Mutating a nanobody against a Fis family transcriptional regulator

The target is a Fis family transcriptional regulator: MKKTDKKHEKAIITALTKVCDQAMETFEGFQWLTHQVDFNDISRSIKVTCVFETRAQVSHFIGSPTGGEKRKEMSRLIQSELKPLGIQLQDSFKQIKFDSEEACLEEHQGKWNHRLGNL

The starting nanobody, numbered sequentially rather than by an antibody scheme, is: DVQLVESGGGLVQPGGSLRLSCAASGFTLNDYLNGWFRQAPGKEREFIGAIYAGSDSTFYAVSEKGRFTISRDNSKNTLYLQMNSLRPEDTAVYYCAAGEVTSRDEDKFDYWGQGTLVTVSS

A model of the two together, with the target as the first chain:
Amino acid sequence: MKKTDKKHEKAIITALTKVCDQAMETFEGFQWLTHQVDFNDISRSIKVTCVFETRAQVSHFIGSPTGGEKRKEMSRLIQSELKPLGIQLQDSFKQIKFDSEEACLEEHQGKWNHRLGNL
Amino acid sequence: DVQLVESGGGLVQPGGSLRLSCAASGFTLNDYLNGWFRQAPGKEREFIGAIYAGSDSTFYAVSEKGRFTISRDNSKNTLYLQMNSLRPEDTAVYYCAAGEVTSRDEDKFDYWGQGTLVTVSS
């Protein structure tokens, strides 16, 4: 990884940590988030996965009228923290994902590297 | 010279409590994601929980939620794991780790301690 890539990734981590701090206070069931990125094309490749405790929490978060507004709020928060870094998501609906520890446990034995895969 | 050193392990009875410490030297814990892992005999190393860089926010493996609490004292550059309601299945070598990325997977942690043994006798 290039020296400039390490600086970019540290900046992304800092920005997304601010998202985590707010999300822990705002969204019921939120546990943590992670990102994947290809430094050859950050804005197209960056994928943020927001992890909740249960499948039901994710379904409620994505699918209900009340949850749908919270999903948009989370997406907006992520984009607002990445924008000062010059990162503008090309397709936020595909680049911001919601998942659960329960699903990972059941489908991938809790191994997030396996579930997330490579970009 | 970067080093993480765990301490506080030992023998404890089921239902007991134990607090592990992880002292860092050569770098500032608060600049990194800090995590706790454990490895029981014959098993793969598993994630327990982590505390974010520059924040008091924490997250835990689902199975450990409610019994274990992670904290960090930046003035002592030390990470802690408070373990309550210990069970025989908690017997393991416990490791602290630090990494530059937000992830619970051990492959993403760059610095590791040697581990401290916790034995919970039945």

All structures and outcomes here are computational predictions, not measurements.

1. The first candidate changes glutamate 100 to asparagine in CDR3, where the glutamate only grazes target Lys6 and Ile13. The mutation leaves the binder's predicted hold far tighter than at the start, and it is carried forward. Asn100 rests against target Ile13, and binder Thr102 gains packing on target Leu16 and Thr17, although some other contacts are lost. A shorter, neutral side chain may suit this nonpolar stretch of helix better.

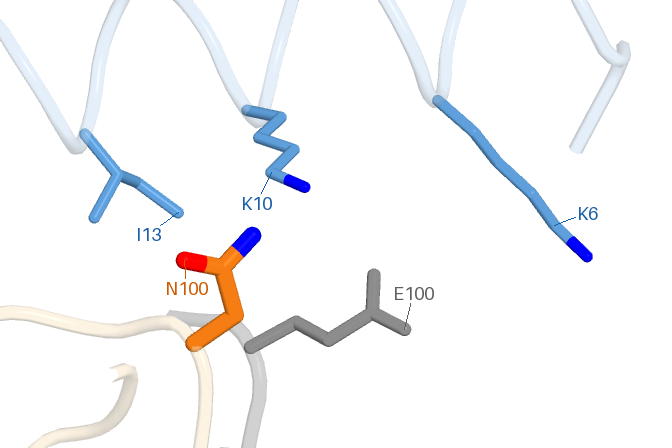
Glutamate 100 to asparagine near target Lys6, Lys10 and Ile13, with the old side chain gray, the new one orange and target residues blue. These views use one predicted model apiece and draw its polar contacts as dashes; a bond that most other predictions lack is treated as absent in the text.

2. Next comes tyrosine 52 to alanine in CDR2. The tyrosine lies against target Cys20, Met24 and Trp32 and hydrogen bonds to the backbone of target Gln31. With this mutation, interaction is predicted to be strongly disfavoured relative to the running best. No reliable pose emerges, plausibly because a methyl group cannot cover the hydrophobic patch beneath the ring.

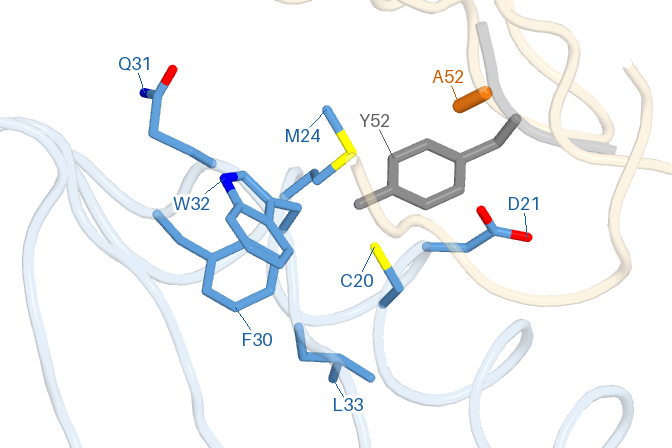
Tyrosine 52 to alanine, with target Cys20, Met24, Gln31 and Trp32.

3. This candidate pairs tyrosine 52 to valine with arginine 104 to tyrosine. Tyr52 covers the patch just described, while Arg104 in CDR3 leans on target Trp32, forms a salt bridge with target Glu101 and hydrogen bonds to the backbone of target Gly110. If both are introduced, binding is expected to weaken greatly. The binder's placement becomes uncertain, and either mutation could be responsible.

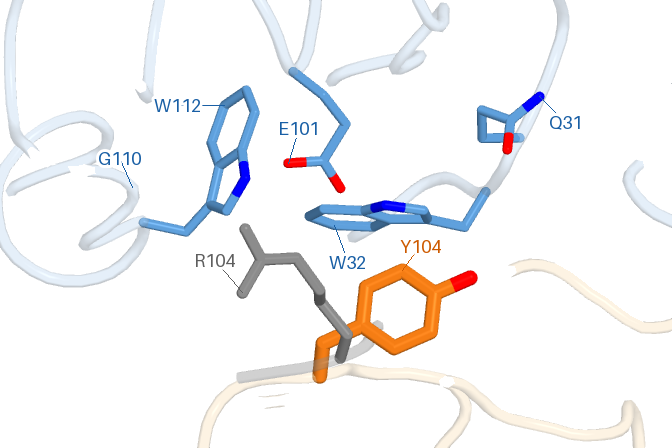
Arginine 104 to tyrosine, overlaid on the earlier pose near target Trp32, Glu101 and Gly110.

4. Arginine 104 to tyrosine now comes alone, replacing the partner of target Trp32, Glu101 and Gly110. In the prediction, it performs far worse than the running best. There is no dependable pose to inspect, but tyrosine cannot form a salt bridge, which suggests that arginine's charge and reach matter here.

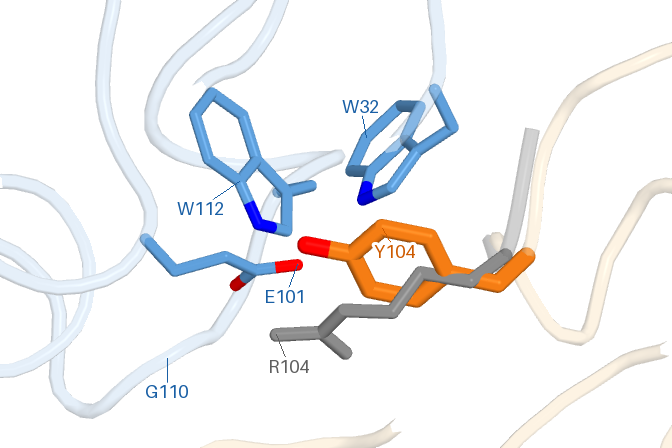
Arginine 104 to tyrosine on the earlier pose, with target Trp32, Glu101, Gly110 and Trp112.

5. Valine 101 to serine alters a CDR3 residue that only brushes target Ile13. The modelled hold becomes far tighter, and Ser101 joins Asn100 in the running best. Serine also makes little contact. Elsewhere, binder Ser57 gains a hydrogen bond to target Asp21 and binder Val62 meets target Glu53, while some packing on target Met24 and Trp32 is lost. Removing a branched side chain may let the loop settle differently, but the local contacts do not explain the gain.

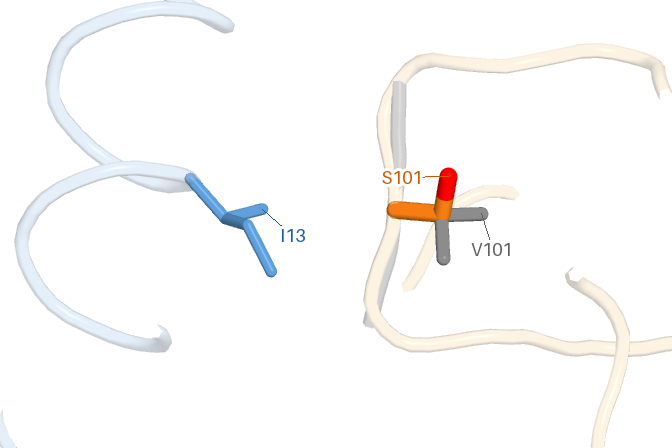
Valine 101 to serine beside target Ile13.

6. Phenylalanine 59 to glutamine replaces a CDR2 ring lying against target Gln31 and Trp32. Under this variant, interaction is predicted to be disfavoured. Gln59 keeps only the contact with Trp32, and binder Arg104 loses its hydrogen bond to target Gly110. New bonds to target Lys10 apparently do not compensate, and a polar amide probably packs less well here.

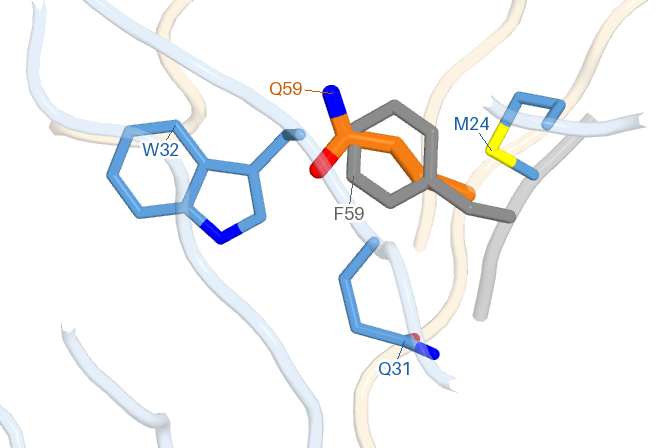
Phenylalanine 59 to glutamine, with target Met24, Gln31 and Trp32.

7. Aspartate 31 to glutamate lengthens a CDR1 side chain that scarcely reaches target Lys10. If it is introduced, predicted binding stays about the same, and Asp31 is retained. Glu31 finds no lasting contact, consistent with a peripheral position that accepts either acid.

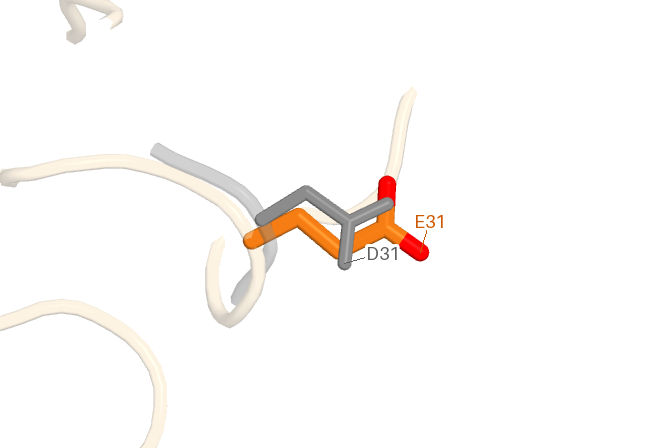
Aspartate 31 to glutamate, with no target residue close enough to draw.

8. Phenylalanine 59 to leucine returns to the ring over target Gln31 and Trp32. This candidate is computed to perform on par with the running best, which keeps Phe59. Leucine preserves both contacts. Taken with the glutamine result, this suggests that the position needs hydrophobic bulk more than aromaticity.

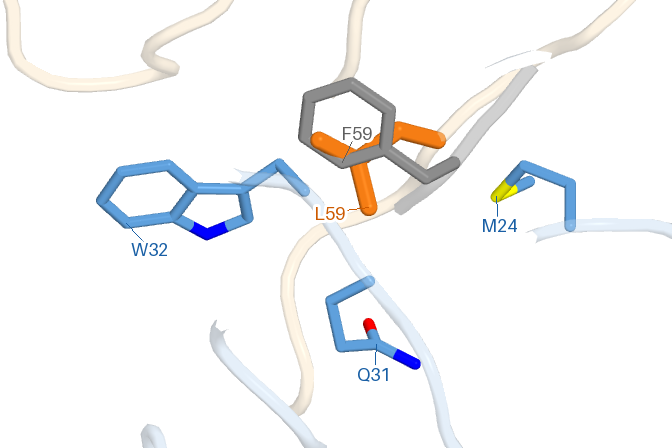
Phenylalanine 59 to leucine, with target Met24, Gln31 and Trp32.

9. Arginine 104 to tryptophan comes with aspartate 107 to asparagine, both in CDR3. The arginine engages target Trp32, Glu101 and Gly110, and the aspartate hydrogen bonds to target Asn113. Together the mutations leave the predicted hold far looser, with no trustworthy pose. Loss of the salt bridge would fit candidate 4, although the two effects cannot be separated.

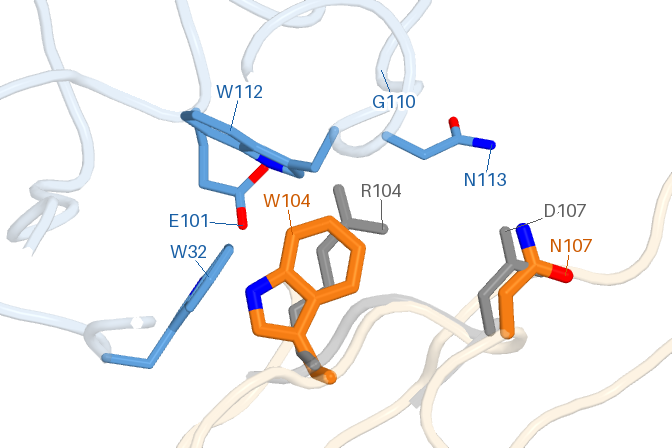
Arginine 104 to tryptophan and aspartate 107 to asparagine on the earlier pose, near target Trp32, Glu101 and Asn113.

10. Threonine 102 to isoleucine changes a CDR3 residue nestled among target Leu16, Thr17, Cys20 and Leu33 and hydrogen bonded to the Leu33 backbone. Interaction is expected to be strongly disfavoured. Ile102 reaches target Ile13 and bonds through its backbone to target Thr34, but gives up Thr17, Cys20 and the bond to Leu33. This site between helix and strand seems to prefer a small side chain with a hydroxyl.

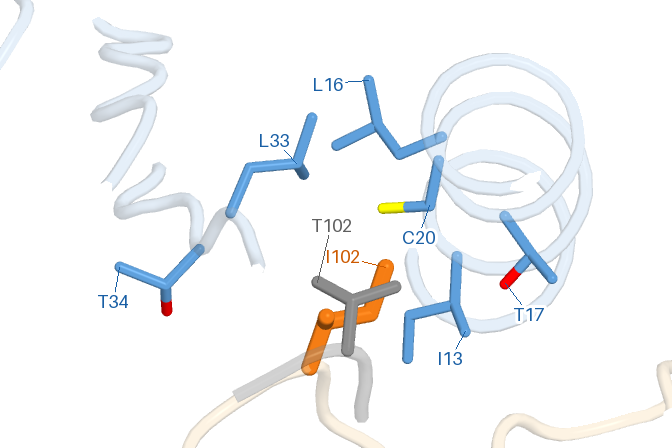
Threonine 102 to isoleucine among target Ile13, Leu16, Thr17, Cys20, Leu33 and Thr34.

11. Threonine 102 to isoleucine is now combined with aspartate 105 to serine. The threonine occupies that same site, while the CDR3 aspartate rests on target Trp112. If both are introduced, modelled binding weakens greatly against the running best. Ile102 again lacks the bond to target Leu33, and Ser105 only skims target Trp112 and Asn113. Given candidate 10, the isoleucine could account for the loss.

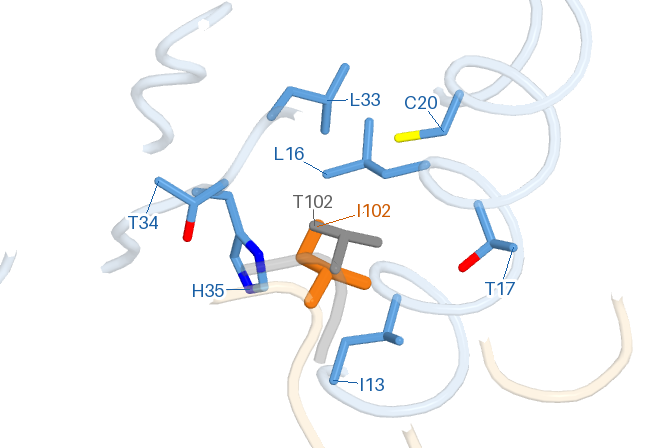
Threonine 102 to isoleucine, with target Leu16, Thr17, Cys20, Leu33 and Thr34.

12. Aspartate 31 to arginine and tyrosine 32 to leucine both alter CDR1. The aspartate grazes target Lys10, and the tyrosine has no persistent target contact. The pair performs far worse than the running best in the prediction, and no pose is reliable. These sparse contacts do not explain the result, though charge repulsion or an altered loop shape is possible.

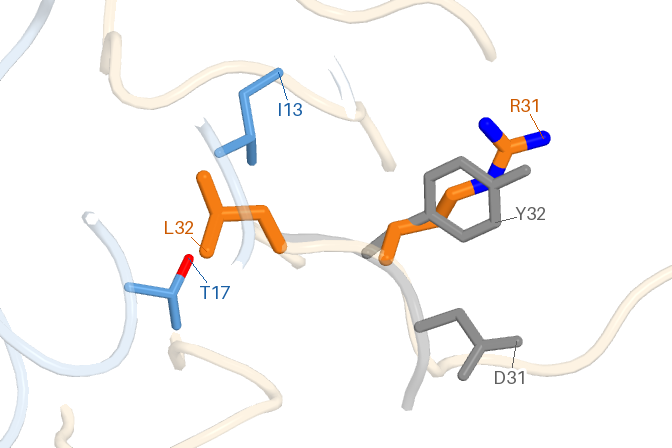
Aspartate 31 to arginine and tyrosine 32 to leucine on the earlier pose, with target Ile13 and Thr17.

13. Tyrosine 52 to phenylalanine accompanies asparagine 100 to glycine. In the running best, the tyrosine touches target Cys20 and bonds to the target Gln31 backbone, while the asparagine sits against target Ile13. The mutations leave the computed hold looser. Phe52 loses the hydrogen bond but covers target Cys20, Met24 and Trp32, whereas Gly100 hardly reaches target Ile13. Lost packing or added flexibility at position 100 may contribute, though neither mutation is isolated.

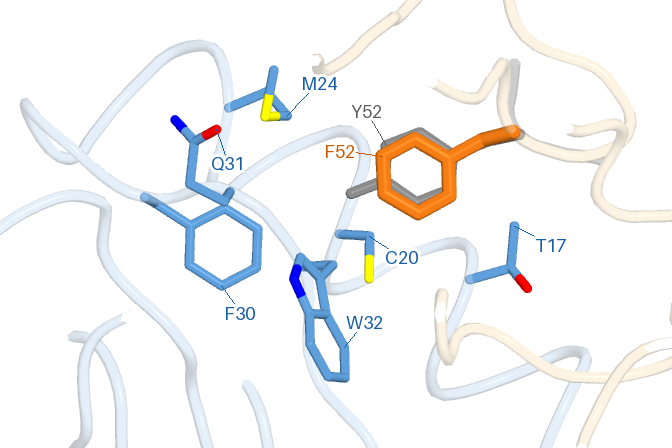
Tyrosine 52 to phenylalanine, with target Cys20, Met24, Gln31 and Trp32.

14. Tyrosine 52 to methionine is paired with serine 103 to tryptophan. The tyrosine contacts target Cys20 and Gln31, and the CDR3 serine lies against target Trp32. Under this variant, predicted interaction is strongly disfavoured. The binder cannot be placed with confidence, perhaps because of the missing ring at 52, crowding at 103, or both.

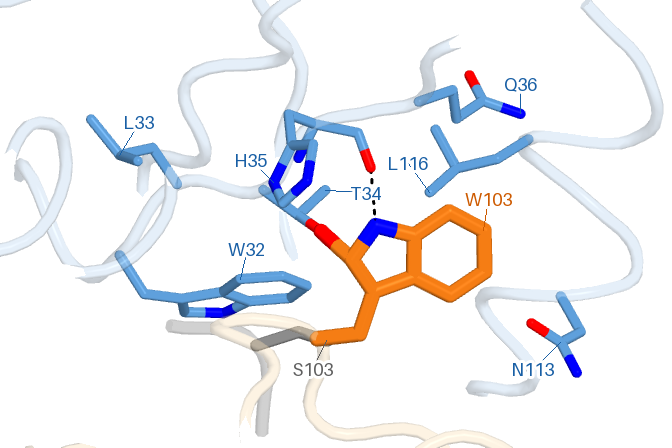
Serine 103 to tryptophan near target Trp32, Leu33, Thr34 and Leu116.

15. Tyrosine 52 to phenylalanine returns, with aspartate 107 to glycine. The tyrosine meets target Cys20 and Gln31, and the aspartate bonds to target Asn113. If both are introduced, binding is predicted to improve, and both enter the running best. Phe52 packs against target Cys20 and Trp32, while Gly107 makes no stable contact. Better ring packing or a freer loop may outweigh the lost hydrogen bonds, but the credit belongs to the pair.

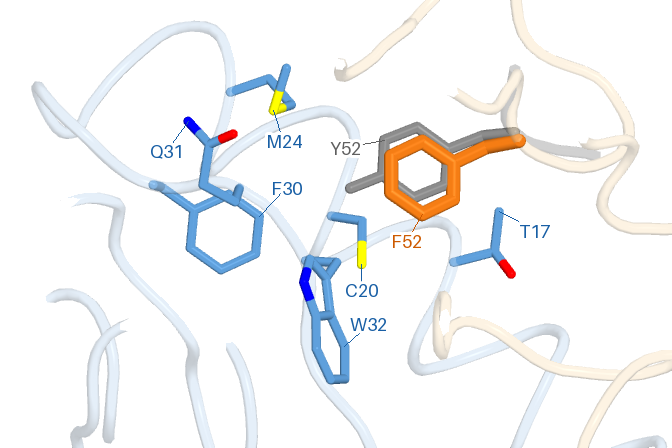
Tyrosine 52 to phenylalanine beside target Thr17, Cys20, Met24 and Trp32.

16. Phenylalanine 52 to valine comes with aspartate 105 to histidine. The ring covers target Cys20 and Trp32, and the aspartate now only brushes target Trp112 and Asn113. This candidate is computed to perform far worse than the running best. It yields no convincing pose, like the earlier candidates lacking a ring at 52, although His105 may share the blame.

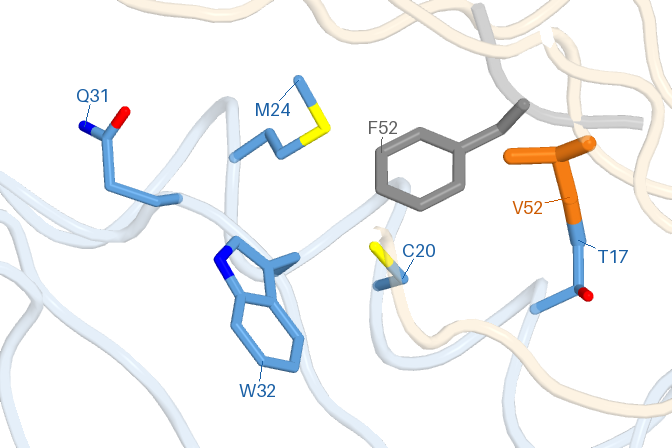
Phenylalanine 52 to valine, with target Cys20, Met24 and Trp32.

17. Serine 103 to arginine enlarges the CDR3 residue resting on target Trp32. It leaves the predicted hold far looser. Arg103 adds contacts with target Thr34 and Leu116, but neighbouring binder Thr102 loses its packing on target Leu16 and Leu33. The long side chain probably gains its contacts at the cost of unseating the threonine.

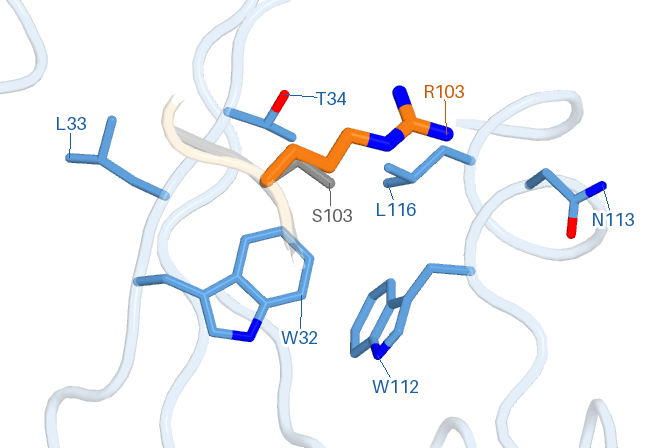
Serine 103 to arginine, with target Trp32, Leu33, Thr34 and Leu116.

18. Threonine 102 to glycine is combined with serine 103 to arginine. The threonine sits among target Leu16, Thr17, Cys20 and Leu33, and the serine touches target Trp32. Interaction is expected to be strongly disfavoured, and no dependable pose appears. Arg103 is already costly alone, and removing the threonine side chain evidently offers no rescue.

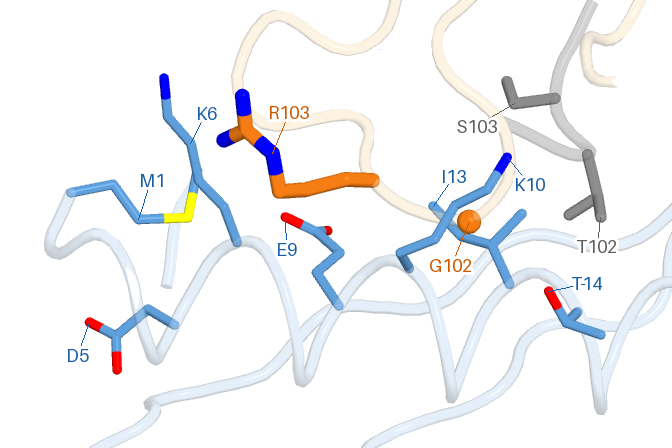
Threonine 102 to glycine and serine 103 to arginine, overlaid on the earlier pose with target Lys6, Lys10 and Ile13.

The best design overall is candidate 15, predicted to bind far better than the start. It carries glutamate 100 to asparagine, valine 101 to serine, tyrosine 52 to phenylalanine and aspartate 107 to glycine.

Its sequence is: DVQLVESGGGLVQPGGSLRLSCAASGFTLNDYLNGWFRQAPGKEREFIGAIFAGSDSTFYAVSEKGRFTISRDNSKNTLYLQMNSLRPEDTAVYYCAAGNSTSRDEGKFDYWGQGTLVTVSS

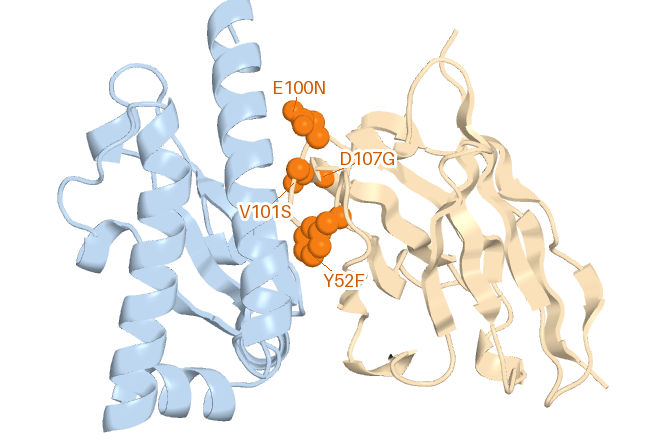
The final complex, with the target pale blue, the binder pale orange and side chains that differ from the start as orange spheres.

Against this target, the predictions favour a binder that surrounds target Trp32 and fits against the adjacent helix. In CDR3, they favour threonine at 102 for packing and its bond to the target Leu33 backbone, a small residue at 103, and arginine at 104 to pair with target Glu101. Beside target Ile13, neutral asparagine at 100 and small serine at 101 each bring a large predicted gain. In CDR2, they favour an aromatic ring at 52 over target Cys20, and phenylalanine or leucine at 59.

Binder Ser55 and Ser57 hydrogen bond to target Asp21, and framework Glu44 and Lys65 form salt bridges with target Lys111 and Glu53 respectively, though these positions are untested. Binder position 31 accepts either acid, and 107 accepts glycine alongside Phe52. The changes to avoid are removing the ring at 52, putting glutamine at 59, adding bulk at 102 or 103, trading Arg104 for an aromatic residue, and combining Arg31 with Leu32.